User: The target is a bacterial endonuclease/exonuclease/phosphatase domain-containing protein: MKLLTLNTHSLIIPEHEAKREIFVDFIAKEQPEVFALQEVNQTASAPLLGEVPAGYYPCPGNNVPLKADNHAAAVAKMLAQRGIHYDWSWLPAKIGYDIYDEGAAVFSRTPITAAENLLLSKSDDYSCWKTRRTLGICAGDVWYYTVHLGWWKDEVEPFAPQWETLSRAAGAKKTAFLLGDFNSEADVRGEGYDLVLRSGWQDTYRLAQERDEGYTVVQAIDGWRDAPDAEAKKRIDQIWCSKAVPVKSSRVVFNGLREPQVSDHAGVLIEL

The starting nanobody, numbered sequentially, is: EVQLVESGGGLVQAGGSLRLSCVASGITLDGRLLAWYRQPPGNERDWVATIYKSLIQYADSVKGRFTVSRDNAKNTLYLQMNSLEPEDTATYYCWDIKARIWGQGTLVTVSS

This is the structural model for those sequences.
Amino acid sequence: MKLLTLNTHSLIIPEHEAKREIFVDFIAKEQPEVFALQEVNQTASAPLLGEVPAGYYPCPGNNVPLKADNHAAAVAKMLAQRGIHYDWSWLPAKIGYDIYDEGAAVFSRTPITAAENLLLSKSDDYSCWKTRRTLGICAGDVWYYTVHLGWWKDEVEPFAPQWETLSRAAGAKKTAFLLGDFNSEADVRGEGYDLVLRSGWQDTYRLAQERDEGYTVVQAIDGWRDAPDAEAKKRIDQIWCSKAVPVKSSRVVFNGLREPQVSDHAGVLIEL
Amino acid sequence: EVQLVESGGGLVQAGGSLRLSCVASGITLDGRLLAWYRQPPGNERDWVATIYKSLIQYADSVKGRFTVSRDNAKNTLYLQMNSLEPEDTATYYCWDIKARIWGQGTLVTVSS
């Protein structure tokens, strides 16, 4: 069983259509049971999507219609054109870069039976770029959350309250996986990574029998450019489980080693 | 019908060079998303390089040694391989991601 996460930086990244094709080709080959995407955008002013790709599961409280250039819808359609079915859901939280409905998605080969919409930020203002939500889906009695958390030192929307909200909701499930961009560096002590670990969650990277160096960011990206260590390698994209499980491997994907870069983040692929 | 035909493989000593060609018919390569893959004996196909317009990416294992180029007039994709190592021994394939077509491959053997 394989799980994958990627902060896609979709529609914003140069040559995004070609990079989406590279991503879909990889998914078609590896066929992870579940994959979670962050920064899953659509142009807010784009025309409505005509035909919704099969397997779409509407998230409760999502009143934003799918647009013709929705990145998650494009991925679902391209997989279907290859004869590969995924159930999928998409949840926007805000306007990103002034022109996008910025959201997150979860895709599952096992049918989705429920979905959850969690407001993580103090702000629920859709026009506020610091507004954050998480989407969770239930498949095969397991919950999977696509995660995009704020920074530890953010004075307006700090990491800790957002984490506590997510941890409470996801921790109430029998079994949950958190897949995404935690914006907390795994090698920094006393910040968000340690808070997640201290909350009793299990880092699948640390559980893995085989793992690489784990770095998902190797150059400055948006949100980090003003930091003294902006160019330092970071492991901020992570997969956590609510309980210890056997993990065969954890590998960074789309970092130029075995797969081309398709985002300003690399992804994480685990095998259970 | 779309076809990709690789050529230019052969036996070469470590430190040597080869240039592989991939000739397309039935499609125009200009503006297409194309890749080189290689399959070492008894292994899966590994990504080598990708080209899309001016965007070119290399696997870290070949970066600085291999160069992808395209000649649109000849409808041909090239892979220039320099400083070859025994670990580069593989059958090399050109891949059109959108057409989902592999060529037949061309064998490169690097002796020590």

Reply: Every structure and effect described here is a model's prediction, unverified by measurement.

User: The first round combines binder mutations p.Trp95Phe and p.Arg100Gly in CDR3. Trp95 hydrogen-bonds to target Asp25, and Arg100 lies against target Arg82. Does the variant weaken or strengthen the predicted association?

Reply: It weakens it in the model, so the starting design remains the parent. Phe95 only grazes target Asp25 and Lys29, and Gly100 makes no lasting contact. Losing a hydrogen-bond donor and some packing probably outweighs a new salt bridge from binder Glu44 to target Arg258.

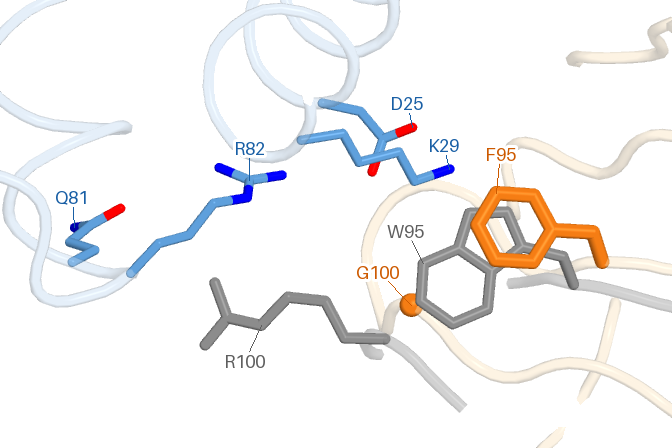
Binder p.Trp95Phe and p.Arg100Gly near target Asp25, Lys29 and Arg82, with old side chains gray, new ones orange and target residues blue. Dashes in these pictures mark polar contacts in a single prediction; only those that persist from model to model count as bonds in the text.

User: Take p.Arg100Gln with p.Thr50Ile in CDR2, where Thr50 hardly reaches target Ile22 and Pro260. Is the modelled association less stable?

Reply: No, it is predicted to become more stable, and this variant becomes the parent. Ile50 packs against both hydrophobic residues, and Gln100 hydrogen-bonds to target Asp25. Better packing and removing a positive charge beside target Arg82 may both help.

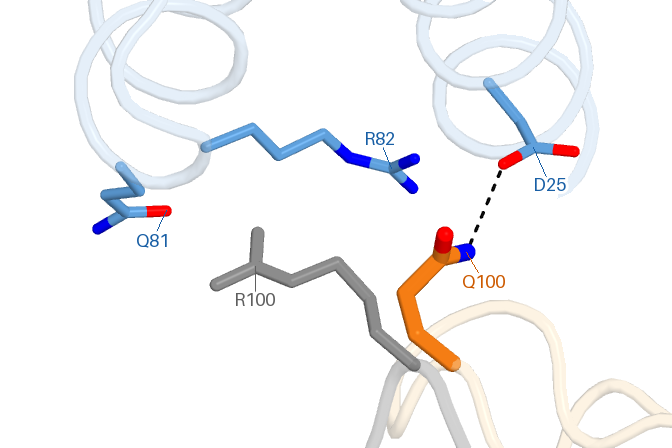
Binder p.Arg100Gln near target Asp25 and Arg82.

User: In CDR2, Leu55 rests against target Glu15 and Lys19, while Gln100 bonds to target Asp25. Do p.Leu55Asp and p.Gln100Arg enhance predicted affinity over the parent?

Reply: No, predicted affinity is greatly diminished, and both are dropped. The model cannot place the binder reliably. Asp55 might repel target Glu15, while Arg100 could restore the repulsion with target Arg82.

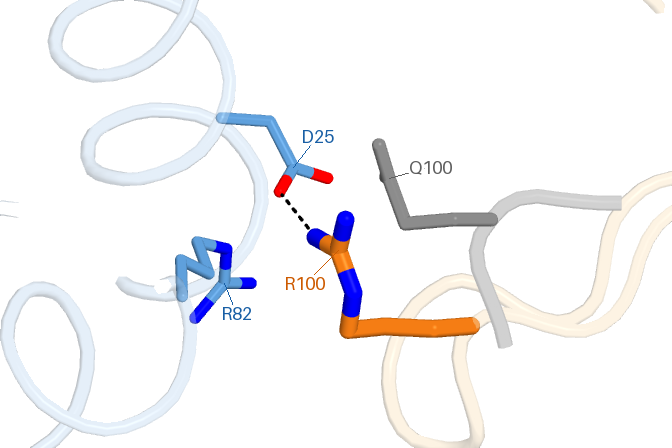
Binder p.Gln100Arg near target Asp25 and Arg82.

User: Leu33 in CDR1 contacts the target helix at Ala18, Glu21 and Ile22, and Ala59 brushes target Gly256 and Leu257. Do p.Leu33Met and p.Ala59Gln weaken or strengthen the modelled association?

Reply: They weaken it sharply in the prediction, so the parent stays. No dependable arrangement emerges to explain why, though either longer side chain might crowd the interface.

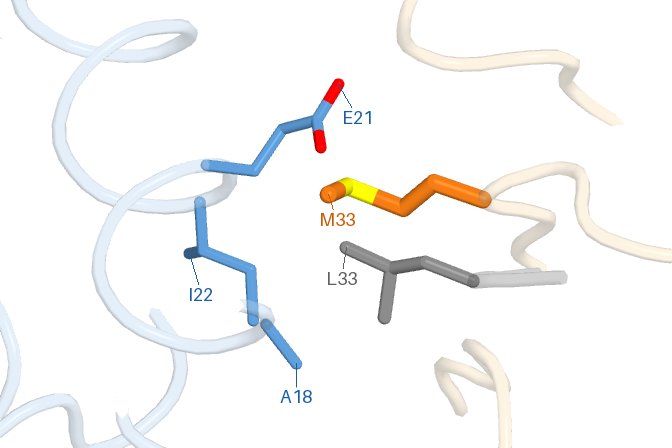
Binder p.Leu33Met near target Ala18, Glu21 and Ile22.

User: Consider p.Ile50Ala and p.Leu55Phe. Ile50 packs against target Ile22 and Pro260, and Leu55 against target Glu15 and Lys19. Is the predicted association less stable?

Reply: Yes, computed stability falls, and neither is kept. Phe55 retains leucine's partners, but Ala50 loses steady contact, and binder Leu33 no longer packs against target Glu21. Alanine seems too short, although phenylalanine may share the cost.

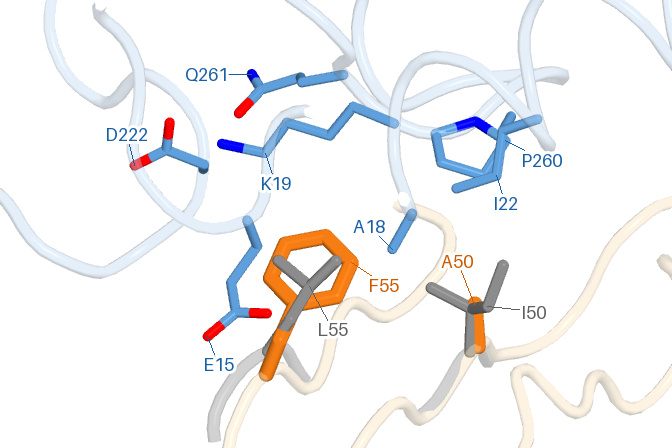
Binder p.Ile50Ala and p.Leu55Phe near target Glu15, Lys19, Ile22 and Pro260.

User: Ser54 skims target Glu15, which Leu55 contacts along with target Lys19. Do p.Ser54Thr and p.Leu55Lys enhance expected affinity?

Reply: No, expected affinity is far lower, and the parent stands. The binder's placement becomes uncertain. Lysine could attract target Glu15 but might also repel target Lys19, and threonine's part is unknown.

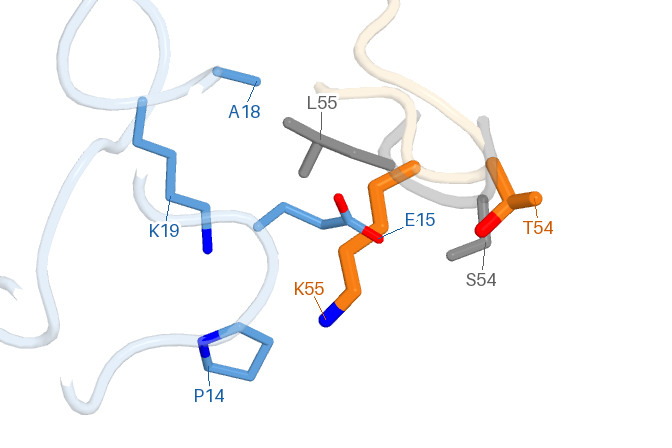
Binder p.Ser54Thr and p.Leu55Lys, overlaid on the parent's pose, near target Glu15 and Lys19.

User: Leu33 touches target Ala18, Glu21 and Ile22, and Tyr52 in CDR2 touches target Glu15 and Ala18. Do p.Leu33Ile and p.Tyr52His weaken or strengthen the predicted association?

Reply: They strengthen it in the model, giving a new parent. Ile33 keeps target Ala18 and Glu21, while His52 keeps Ala18 and hydrogen-bonds to Glu15. The smaller polar ring plausibly suits that carboxylate, though isoleucine may contribute too.

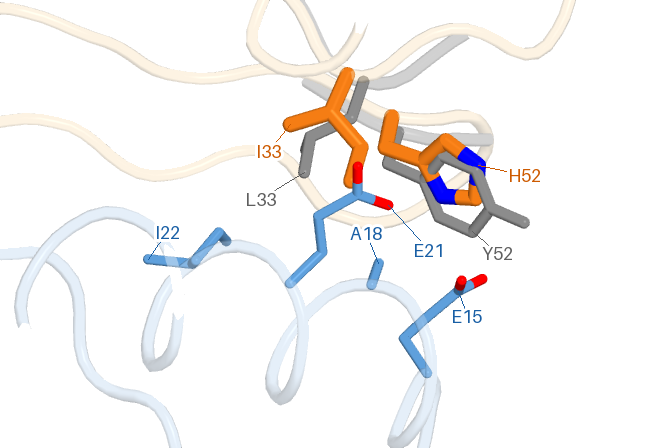
Binder p.Leu33Ile and p.Tyr52His near target Glu15, Ala18, Glu21 and Ile22.

User: Now take p.His52Tyr and p.Gln100Tyr. In this parent, His52 bonds to target Glu15, and Gln100 to both target Asp25 and Arg82. Is the modelled association less stable?

Reply: Yes, it is predicted to be much less stable, so both are discarded. Tyr52 retains only target Ala18, and Tyr100 bonds and packs with target Arg82 but misses Asp25. Binder Ser54 also loses a hydrogen bond to target Glu15. Thinning the polar contacts at both acidic residues probably explains the fall.

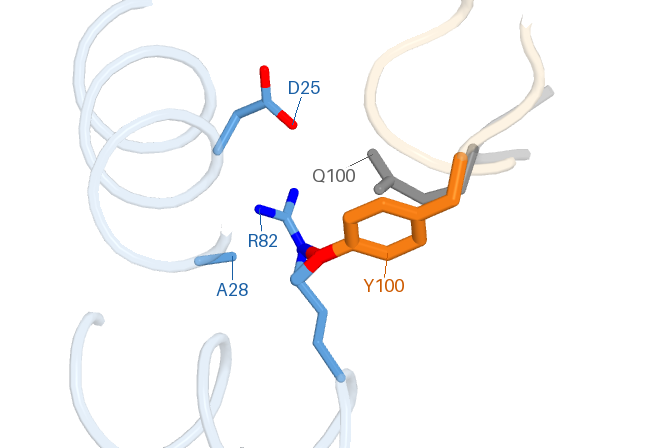
Binder p.Gln100Tyr near target Asp25 and Arg82.

User: Ile97 in CDR3 sits against target Glu21, Ile22 and Asp25, and Leu55 against target Glu15 and Lys19. Do p.Leu55Arg and p.Ile97Tyr enhance predicted affinity?

Reply: No, predicted affinity drops steeply, leaving the parent unchanged. The model finds no convincing complex. Arginine may be unwelcome beside target Lys19, or tyrosine too bulky against the helix.

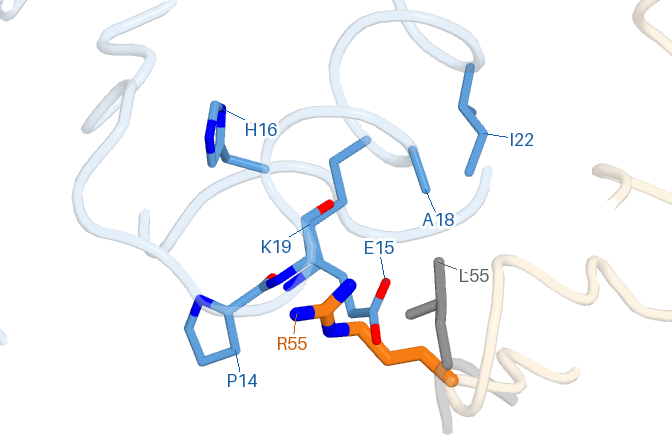
Binder p.Leu55Arg, overlaid on the parent's pose, near target Glu15 and Lys19.

User: His52 bonds to target Glu15 and touches Ala18. Gln57 in CDR2 contacts target Pro260 and Gln261, hydrogen-bonding to the latter's backbone. Do p.His52Leu and p.Gln57Leu weaken or strengthen the computed association?

Reply: They weaken it greatly in the model, and neither carries forward. No trustworthy pose remains, perhaps because leucine side chains cannot make either hydrogen bond.

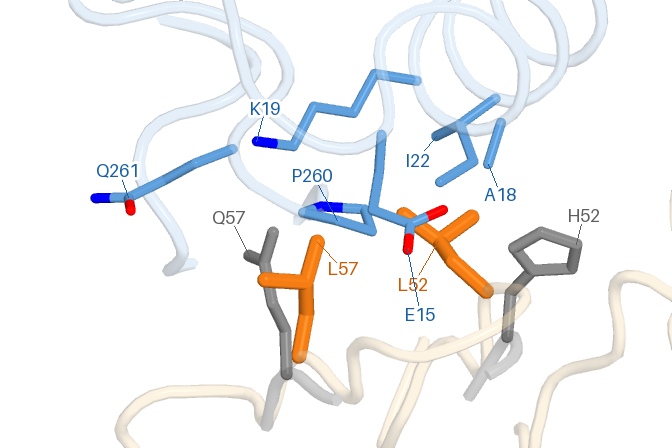
Binder p.His52Leu and p.Gln57Leu, overlaid on the parent's pose, near target Glu15, Ala18, Pro260 and Gln261.

User: Tyr58 just reaches target Gly256, whereas Ile97 packs against target Glu21, Ile22 and Asp25. Do p.Tyr58Val and p.Ile97Pro make the predicted association less stable?

Reply: Yes, modelled stability is far lower, and the parent is retained. Val58 stays marginal, while Pro97 has no persistent contact. Binder His52 and Leu55 lose their interactions with target Glu15, and Gln100 its bond to target Asp25, although Trp95 gains packing there. Proline may distort CDR3 and shift the binder.

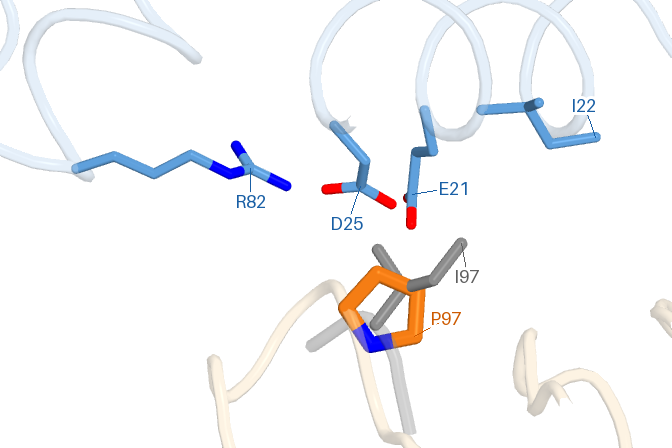
Binder p.Ile97Pro near target Glu21, Ile22, Asp25 and Arg82.

User: What about p.Leu55Lys with p.Ile97Lys? Leu55 contacts target Glu15 and Lys19, and Ile97 target Glu21, Ile22 and Asp25. Is expected affinity enhanced?

Reply: No, expected affinity is heavily diminished, so both are set aside. The binder has no reliable placement. Despite the nearby acidic residues, these sites may need nonpolar packing more than opposite charges.

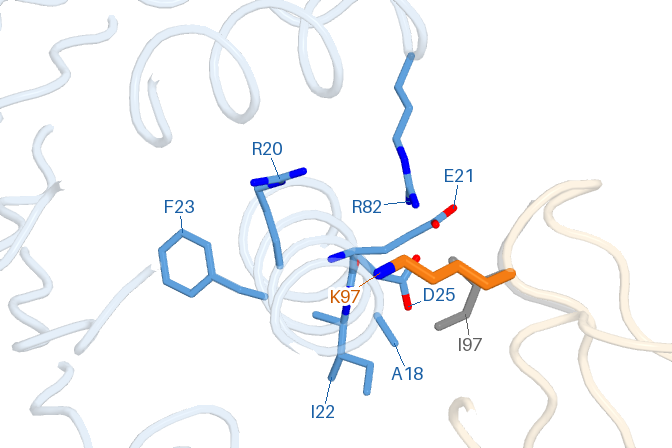
Binder p.Ile97Lys, overlaid on the parent's pose, near target Glu21, Ile22 and Asp25.

User: Trp95 now only grazes target Asp25 and Lys29, and Leu55 still meets target Glu15 and Lys19. Do p.Leu55Met and p.Trp95Tyr weaken or strengthen the modelled association?

Reply: They are predicted to strengthen it, and the variant becomes the parent. Met55 keeps leucine's contacts, while Tyr95 packs against and hydrogen-bonds to target Asp25. Target Arg82 gains a bond from binder Ile97's backbone and packing from Gln100, though binder Ser54 and Gln100 lose their bonds to target Glu15 and Asp25, respectively. Tyrosine's hydroxyl plausibly helps, but methionine's share cannot be separated.

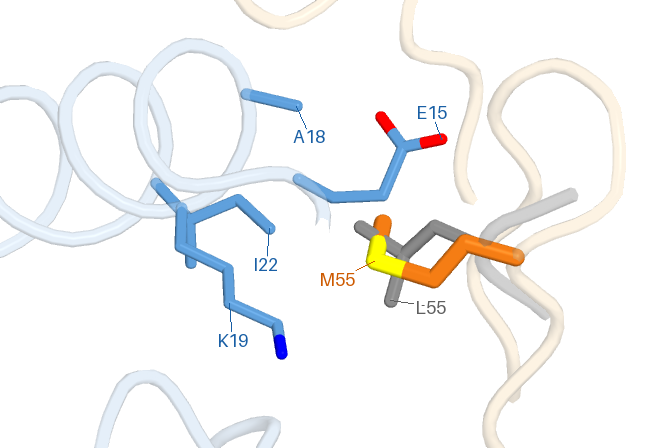
Binder p.Leu55Met near target Glu15 and Lys19.

User: Ile33 contacts target Ala18 and Glu21, and Ile50 target Ile22 and Pro260. Do p.Ile33Val and p.Ile50Phe make the predicted association less stable?

Reply: Yes, computed stability declines, and the parent stays. Val33 keeps only target Ala18, and Phe50 only target Ile22. Valine is probably too short, and the flat ring may fit less well than isoleucine.

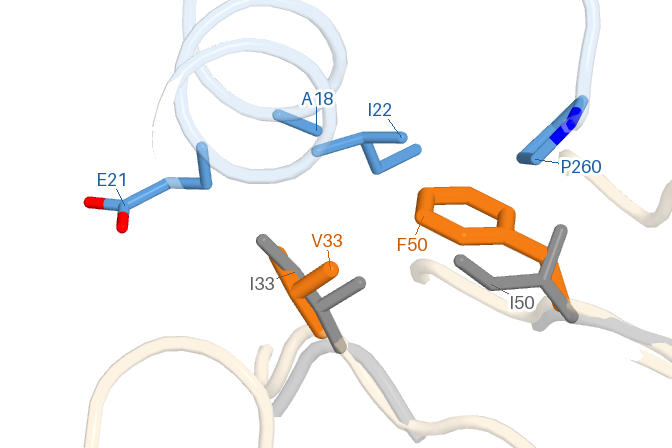
Binder p.Ile33Val and p.Ile50Phe near target Ala18, Glu21, Ile22 and Pro260.

User: Which design is best overall, and what does this target want?

Reply: The best, with a confidently modelled interface and far stronger predicted binding than the start, carries p.Leu33Ile, p.Thr50Ile, p.Tyr52His, p.Leu55Met, p.Trp95Tyr and p.Arg100Gln: EVQLVESGGGLVQAGGSLRLSCVASGITLDGRILAWYRQPPGNERDWVAIIHKSMIQYADSVKGRFTVSRDNAKNTLYLQMNSLEPEDTATYYCYDIKAQIWGQGTLVTVSS

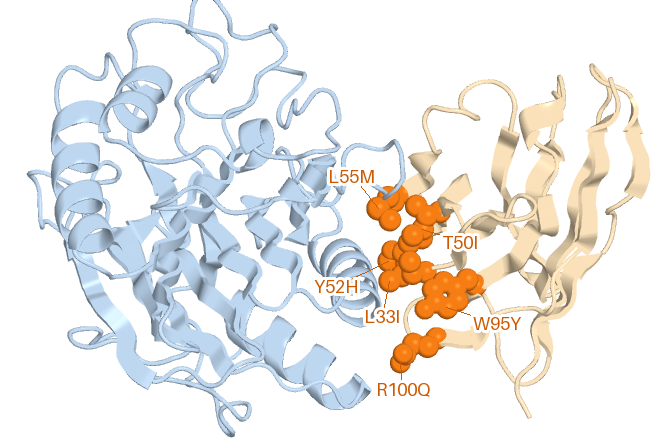
The final complex, with the target pale blue, the binder pale orange and side chains that differ from the start as orange spheres.

The predictions favor medium-sized hydrophobic side chains along the target helix: binder Ile33 on Ala18 and Glu21, Met55 on Lys19 and neighboring Glu15, Ile97 on Glu21, Ile22 and Asp25, and Ile50 bridging Ile22 and loop residue Pro260. They also favor neutral hydrogen-bonding groups, with binder His52 facing target Glu15, Tyr95 facing Asp25 and Gln100 facing Arg82. Binder Trp47, Gln57 and Asp60 hold the target loop from Gly256 to Gln261.

Because mutations come in pairs, individual effects remain inferences. Still, the predictions argue against charge at binder position 55, proline, lysine or tyrosine at 97, shrinking 33 or 50, an aromatic ring at 50, arginine at 100, and losing the hydrogen bonds at 52, 57 and 95.